Redesigning a nanobody against an HTH hxlR-type protein

The starting design was a nanobody that sat against an HTH hxlR-type domain-containing protein from Nitrososphaerota, with CDR2 on the target's helices and CDR3 along a strand. Every structure and outcome described here was predicted by computer, and none was tested experimentally.

Target sequence: MDDGDFVIFLRMLSKKGFLETLFHINDKKDVHYNELQKYLMKKKIVSSQASVTIILNGLTNLGLLDRFIIDGKPPRTSYSISKAGKSVLTQLSNLKKTL

Starting nanobody, numbered sequentially along its chain: QVQLQESGGGLVQAGGSLRLSCAASERKYIPGATGWFRQAPGREREFLAQINWFLGNTYYAESVKDRTTISRDNAKNTVYLEMNNLNADDTGIYFCAAGVNFRNFDPEEYDYWGQGTQVTVSS

In silico complex, binder last:
Amino acid sequence: MDDGDFVIFLRMLSKKGFLETLFHINDKKDVHYNELQKYLMKKKIVSSQASVTIILNGLTNLGLLDRFIIDGKPPRTSYSISKAGKSVLTQLSNLKKTL
Amino acid sequence: QVQLQESGGGLVQAGGSLRLSCAASERKYIPGATGWFRQAPGREREFLAQINWFLGNTYYAESVKDRTTISRDNAKNTVYLEMNNLNADDTGIYFCAAGVNFRNFDPEEYDYWGQGTQVTVSS
């Protein structure tokens, strides 16, 4: 990743609610959209359902989350931390300990 | 407005290899992943591979994973598909597409599509 892409990555990840959501999904492993929505609104990380979708789309676009549909009636959208996302989270946690 | 342009198609000998390119007009407007699909005559579009622009994580269809490589060159705004050991079943139109990652890799999840490039495998 060149320096310009790295700055873009960090700017996106620093947006309100992104890191909190990412750490929550890592703690819970696979998490359904509705459970994420309830948690994020309860914790006042977001104020609307649209903000939940923006965060999850953003984290998925960064490559940090994998999105998948779990078969059912109705089908449910689920998120998990990607393999690359776990590596990034480990390095972010180490950075936080150093600072 | 993102425009995707495939190149590198054409006639290939059976047992040979292909290397396709997908150039994007502006990377900052591309959703975070670029994938490759193909469509054989009379069939639906088939997912082949996908790569994320930021972290470079890759996904492959099981049917082609043993002979296929997806890669990116962010400096050139280009994604590449390499496939080895071609056979007649690999004949079709190959499309690149940009979108978010869905584990089903359904075509509906991709927002931008190239025009496609024909690959024909001869014996």

In CDR2, Phe54 packed against target Ile8, Phe9 and Leu62, while Leu55 lay among Phe9, Leu62, Gly63, Leu64, Ala84 and Val88. Binder Asn52 and Asn57 hydrogen-bonded to the backbone of target Asn61 and Gly63, respectively. Binder Tyr59 and Asn101 hydrogen-bonded to target Asp66, CDR3 residues 100 to 103 followed the strand through Ile69, and binder Arg27 and Asn74 met target Asp5. Each design below modified the incumbent, the best design up to that point, and was compared with it.

The first design combined Gly32 to Leu, Asn52 to Asp and Leu55 to Asn, and it ranked far worse. It had no reliable pose. Putting a polar amide in Leu55's hydrophobic surroundings and a charge beside the backbone of target Asn61 may have been costly, but the effects could not be separated.

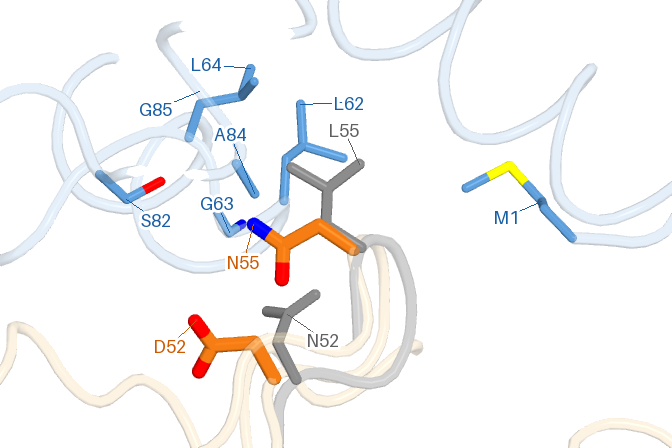
Leu55 to Asn and Asn52 to Asp laid onto the earlier pose, with old side chains gray, new ones orange and target residues, including Leu62, Gly63 and Ala84, blue. Throughout, dashed lines are the polar contacts of just the one model drawn; a bond that most other predictions lack is treated as absent in the text.

Arg27 to Ser, Leu55 to Trp and Arg103 to His together came out far behind in the prediction. The binder could not be placed with confidence. Serine could not replace the salt bridge to target Asp5, and tryptophan may have been too large for the leucine's niche.

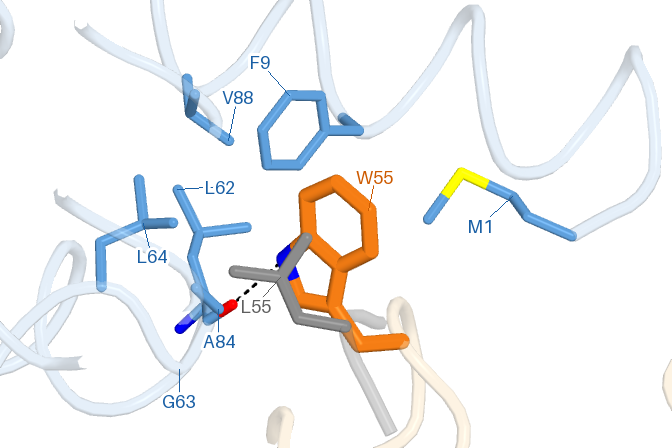
Leu55 to Trp near target Phe9, Leu62 and Val88.

On its own, Arg103 to Ser ranked worse. Arginine had paired backbone to backbone with target Arg67 and packed on Phe68. Serine still touched Phe68 and hydrogen-bonded to the Arg67 backbone, but binder Asn101 lost its bond to Asp66, which may explain the decline.

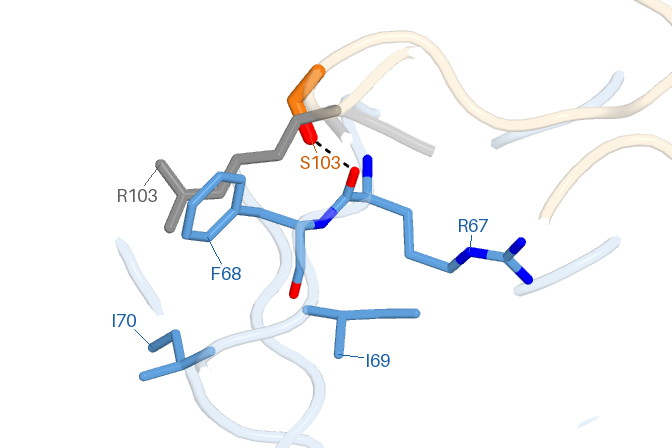
Arg103 to Ser beside target Arg67 and Phe68.

A design carrying Gly32 to Arg, Phe54 to Val and Leu55 to Gly was predicted to be strongly deleterious. No dependable pose emerged. Shrinking both CDR2 side chains presumably stripped away much of the hydrophobic surface covering target Phe9 and Leu62, though the added arginine may also have mattered.

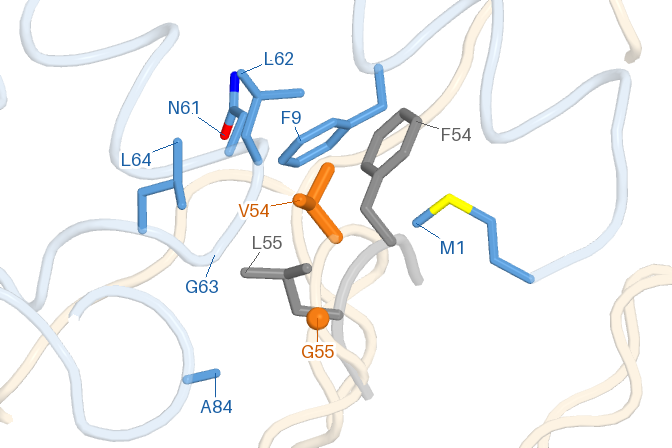
Leu55 to Gly and Phe54 to Val laid onto the earlier pose, near target Phe9 and Leu62.

Arg103 to Thr came out behind in the prediction. Threonine kept the backbone pairing with target Arg67, added a hydrogen bond to that backbone and packed on Asp66 instead of Phe68. As with serine, binder Asn101 lost its bond to Asp66, suggesting that a local gain can be outweighed by disturbing a neighbor.

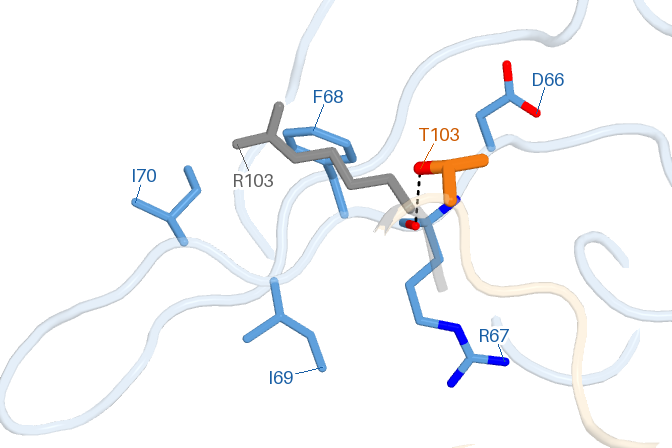
Arg103 to Thr beside target Asp66, Arg67 and Phe68.

Gly32 to Ala, in CDR1, ranked worse. Both residues only grazed target Asn61, so the contacts offered no explanation. Glycine may have permitted a backbone shape or close approach that a side chain hinders.

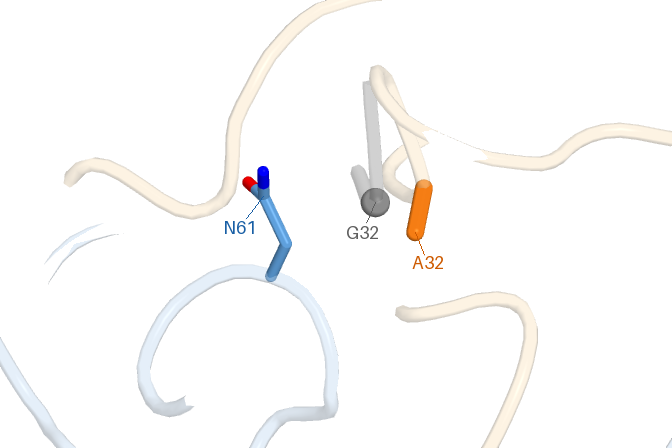
Gly32 to Ala near target Asn61.

The combination of Gly32 to Ser, Phe54 to Tyr and Asn57 to Thr ranked far worse. Its pose was uncertain. It again replaced the glycine, while bringing a hydroxyl to the hydrophobic patch at target Phe9 and removing the amide that had bonded to Gly63. Any of these could have contributed.

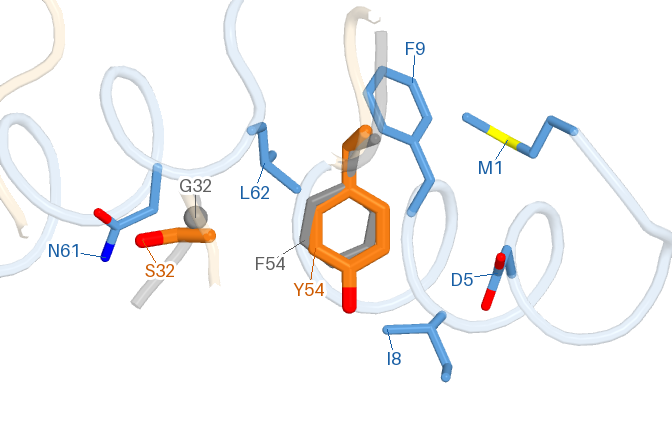
Phe54 to Tyr and Gly32 to Ser laid onto the earlier pose, near target Ile8, Phe9 and Asn61.

Tyr59 to Lys was predicted to be deleterious. The hydrogen bond to target Asp66 became a salt bridge, and further bridges joined binder Arg103 to target Asp30 and binder Glu109 to target Arg67. However, binder Asn57 lost its bond to Gly63, and Phe102 left target Ile69. Exposed charge pairs, which compete with water, apparently did not compensate.

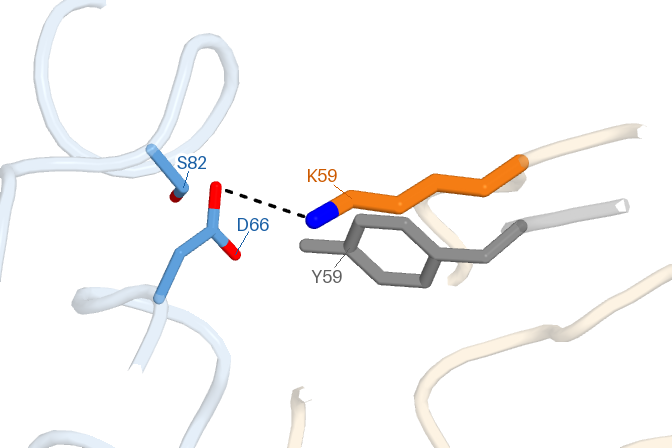
Tyr59 to Lys near target Asp66 and Ser82.

Pro31 to Ser was predicted to be neutral. Like proline, serine hardly reached target Asn61. Binder Trp53 gained a hydrogen bond to target Asp5 and Phe54 packed against it, without evident benefit, so the incumbent stayed.

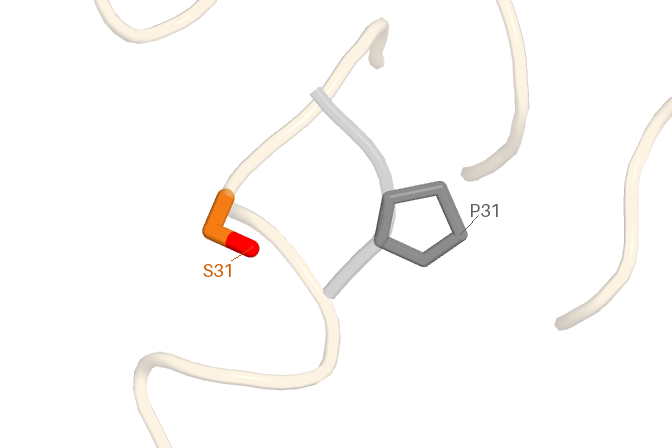
Pro31 to Ser, with the old binder laid onto the new pose and no target residue close enough to draw.

Val100 to Leu came out ahead in the prediction. Valine had packed only on target Arg67, whereas the longer leucine also reached Asn61, and binder Glu109 formed a salt bridge with Arg67. The extra reach probably filled space between the target's helix and strand. This design became the incumbent.

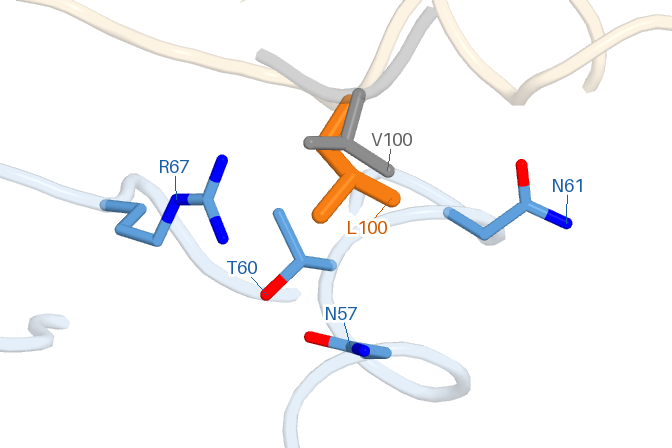
Val100 to Leu among target Asn57, Asn61 and Arg67.

On that background, Arg103 to Gly ranked worse. In the new incumbent, arginine had packed on target Asp66 and Phe68 and formed a salt bridge with Asp66. Glycine retained only the backbone bond to Arg67, and binder Phe102 lost touch with Ile69. These losses probably accounted for the drop.

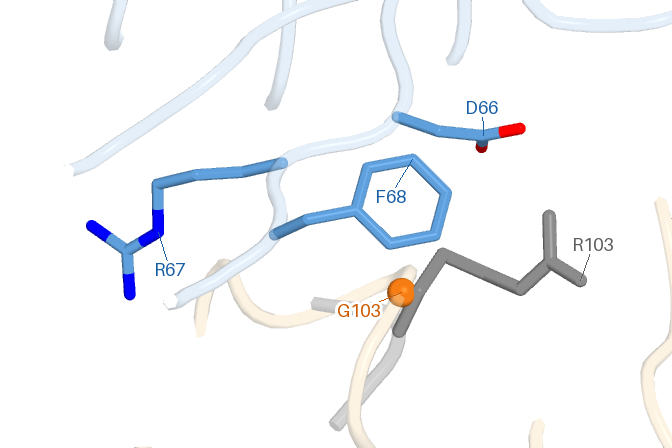
Arg103 to Gly beside target Asp66, Arg67 and Phe68.

Asn101 to Ile, Arg103 to Gly and Pro107 to Glu were jointly predicted to be strongly deleterious. No convincing pose was found. Pro107 had made no consistent contact, but Asn101 had packed on target Thr60 and hydrogen-bonded to Asp66 and the backbone of Leu65 and Arg67. An isoleucine side chain cannot form such bonds, making it one plausible cause.

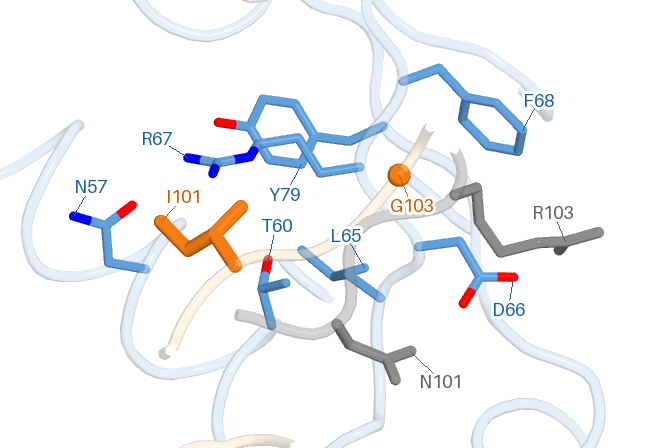
Asn101 to Ile and Arg103 to Gly laid onto the earlier pose, near target Leu65, Asp66 and Arg67.

With Leu55 to Ile, Asn57 to Val and Arg103 to Leu, the design came out far behind in the prediction. Its placement was unreliable. Beyond removing polar groups that had engaged target Gly63 and Asp66, it moved the branch of side chain 55 closer to the backbone, which may have spoiled its fit.

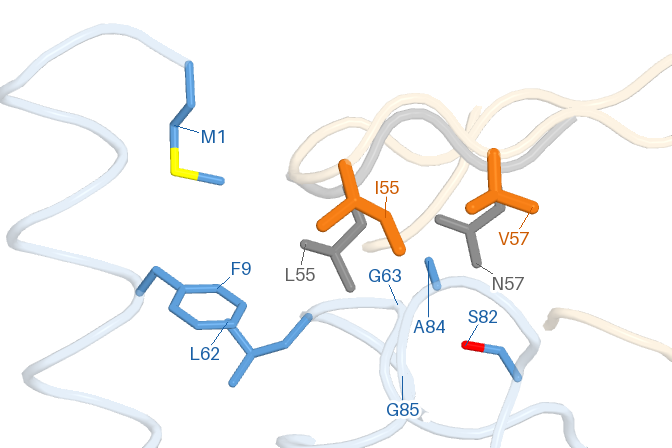
Leu55 to Ile and Asn57 to Val laid onto the earlier pose, near target Leu62, Gly63 and Ala84.

Asn101 to Tyr ranked worse. Tyrosine still hydrogen-bonded to target Asp66 but gave up the contacts with Thr60, Leu65 and Arg67, and binder Glu109 lost its salt bridge. The ring was probably too bulky to sit as close to the strand as the amide had.

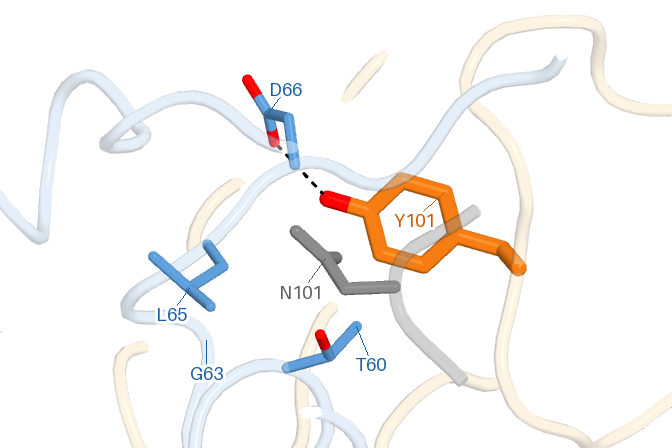
Asn101 to Tyr near target Thr60, Leu65 and Asp66.

Ile30 to Ser, Phe102 to Met and Arg103 to Gly together ranked better. Residue 30 remained at the fringe of target Asn61, methionine packed on Arg67 without phenylalanine's Ile69 contact, and glycine kept only the backbone bond to Arg67. Elsewhere, binder Tyr29 gained packing on target Ile8, Tyr59 on Asp66 and Asn101 on Gly63, suggesting that the loops had settled differently. Since Gly103 alone had ranked worse, the benefit presumably came from the other substitutions or from the combination. All three entered the incumbent.

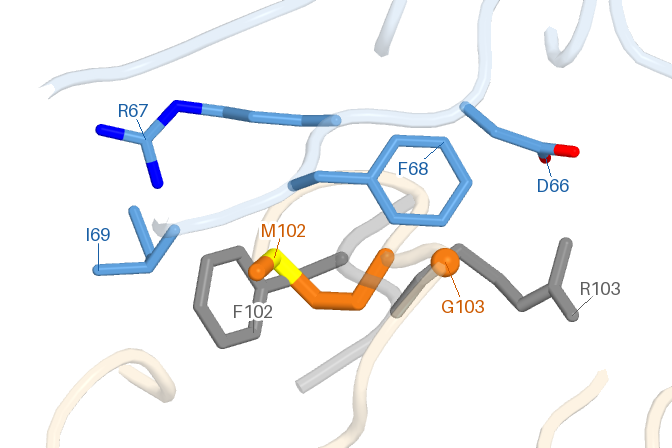
Arg103 to Gly and Phe102 to Met along target Asp66 to Ile69.

Made singly, Asn101 to Ile was predicted to be strongly deleterious. Isoleucine merely packed on target Arg67, losing all of asparagine's hydrogen bonds. Binder Asn104 gained contact with Ile69, but binder Tyr29, Asn52 and Asn57 lost packing on target Ile8, Gly63 and Ala84, respectively. Asn101 thus appeared to help position the whole interface.

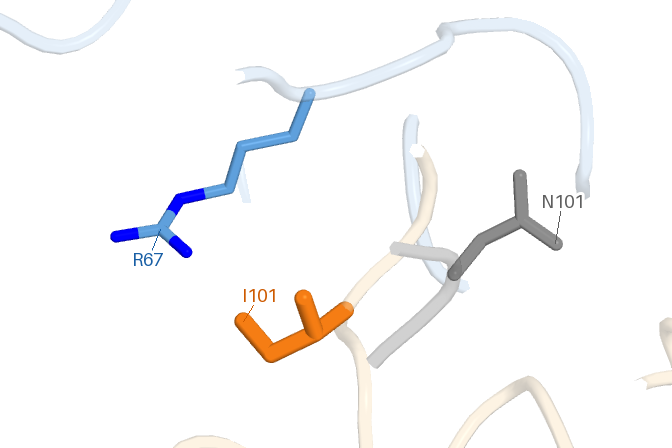
Asn101 to Ile near target Arg67, with the old binder laid onto the new pose.

The best design overall carried Ile30 to Ser, Val100 to Leu, Phe102 to Met and Arg103 to Gly. It ranked far better than the start and had a confidently predicted interface.

Its sequence: QVQLQESGGGLVQAGGSLRLSCAASERKYSPGATGWFRQAPGREREFLAQINWFLGNTYYAESVKDRTTISRDNAKNTVYLEMNNLNADDTGIYFCAAGLNMGNFDPEEYDYWGQGTQVTVSS

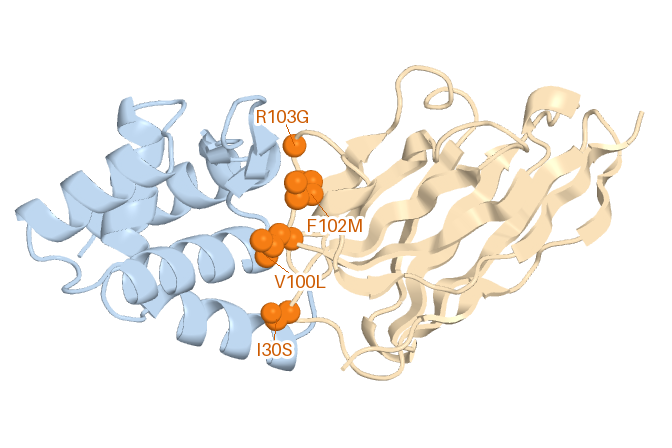
The whole final complex, with the target pale blue, the binder pale orange and side chains differing from the start as orange spheres.

For this target, the predictions favor a hydrophobic CDR2 tip joined to a CDR3 that hydrogen-bonds along the strand. Binder Phe54 and Leu55 covered the patch around target Phe9 and Leu62, flanked by the amides of Asn52 and Asn57. Every design altering these residues ranked far worse, although none was changed alone. The clearest preferences were for a compact amide at binder position 101, facing target Leu65 to Arg67, and for leucine over valine at 100, reaching both Asn61 and Arg67. The predictions also favor glycine at 32 and tyrosine over lysine at 59. Position 103 kept a hydrogen bond to the Arg67 backbone in every modelled pose, but giving up its arginine paid off only alongside Ser30 and Met102. They argue against bulky or nonpolar residues at 101, and against adding salt bridges at the expense of existing packing and hydrogen bonds.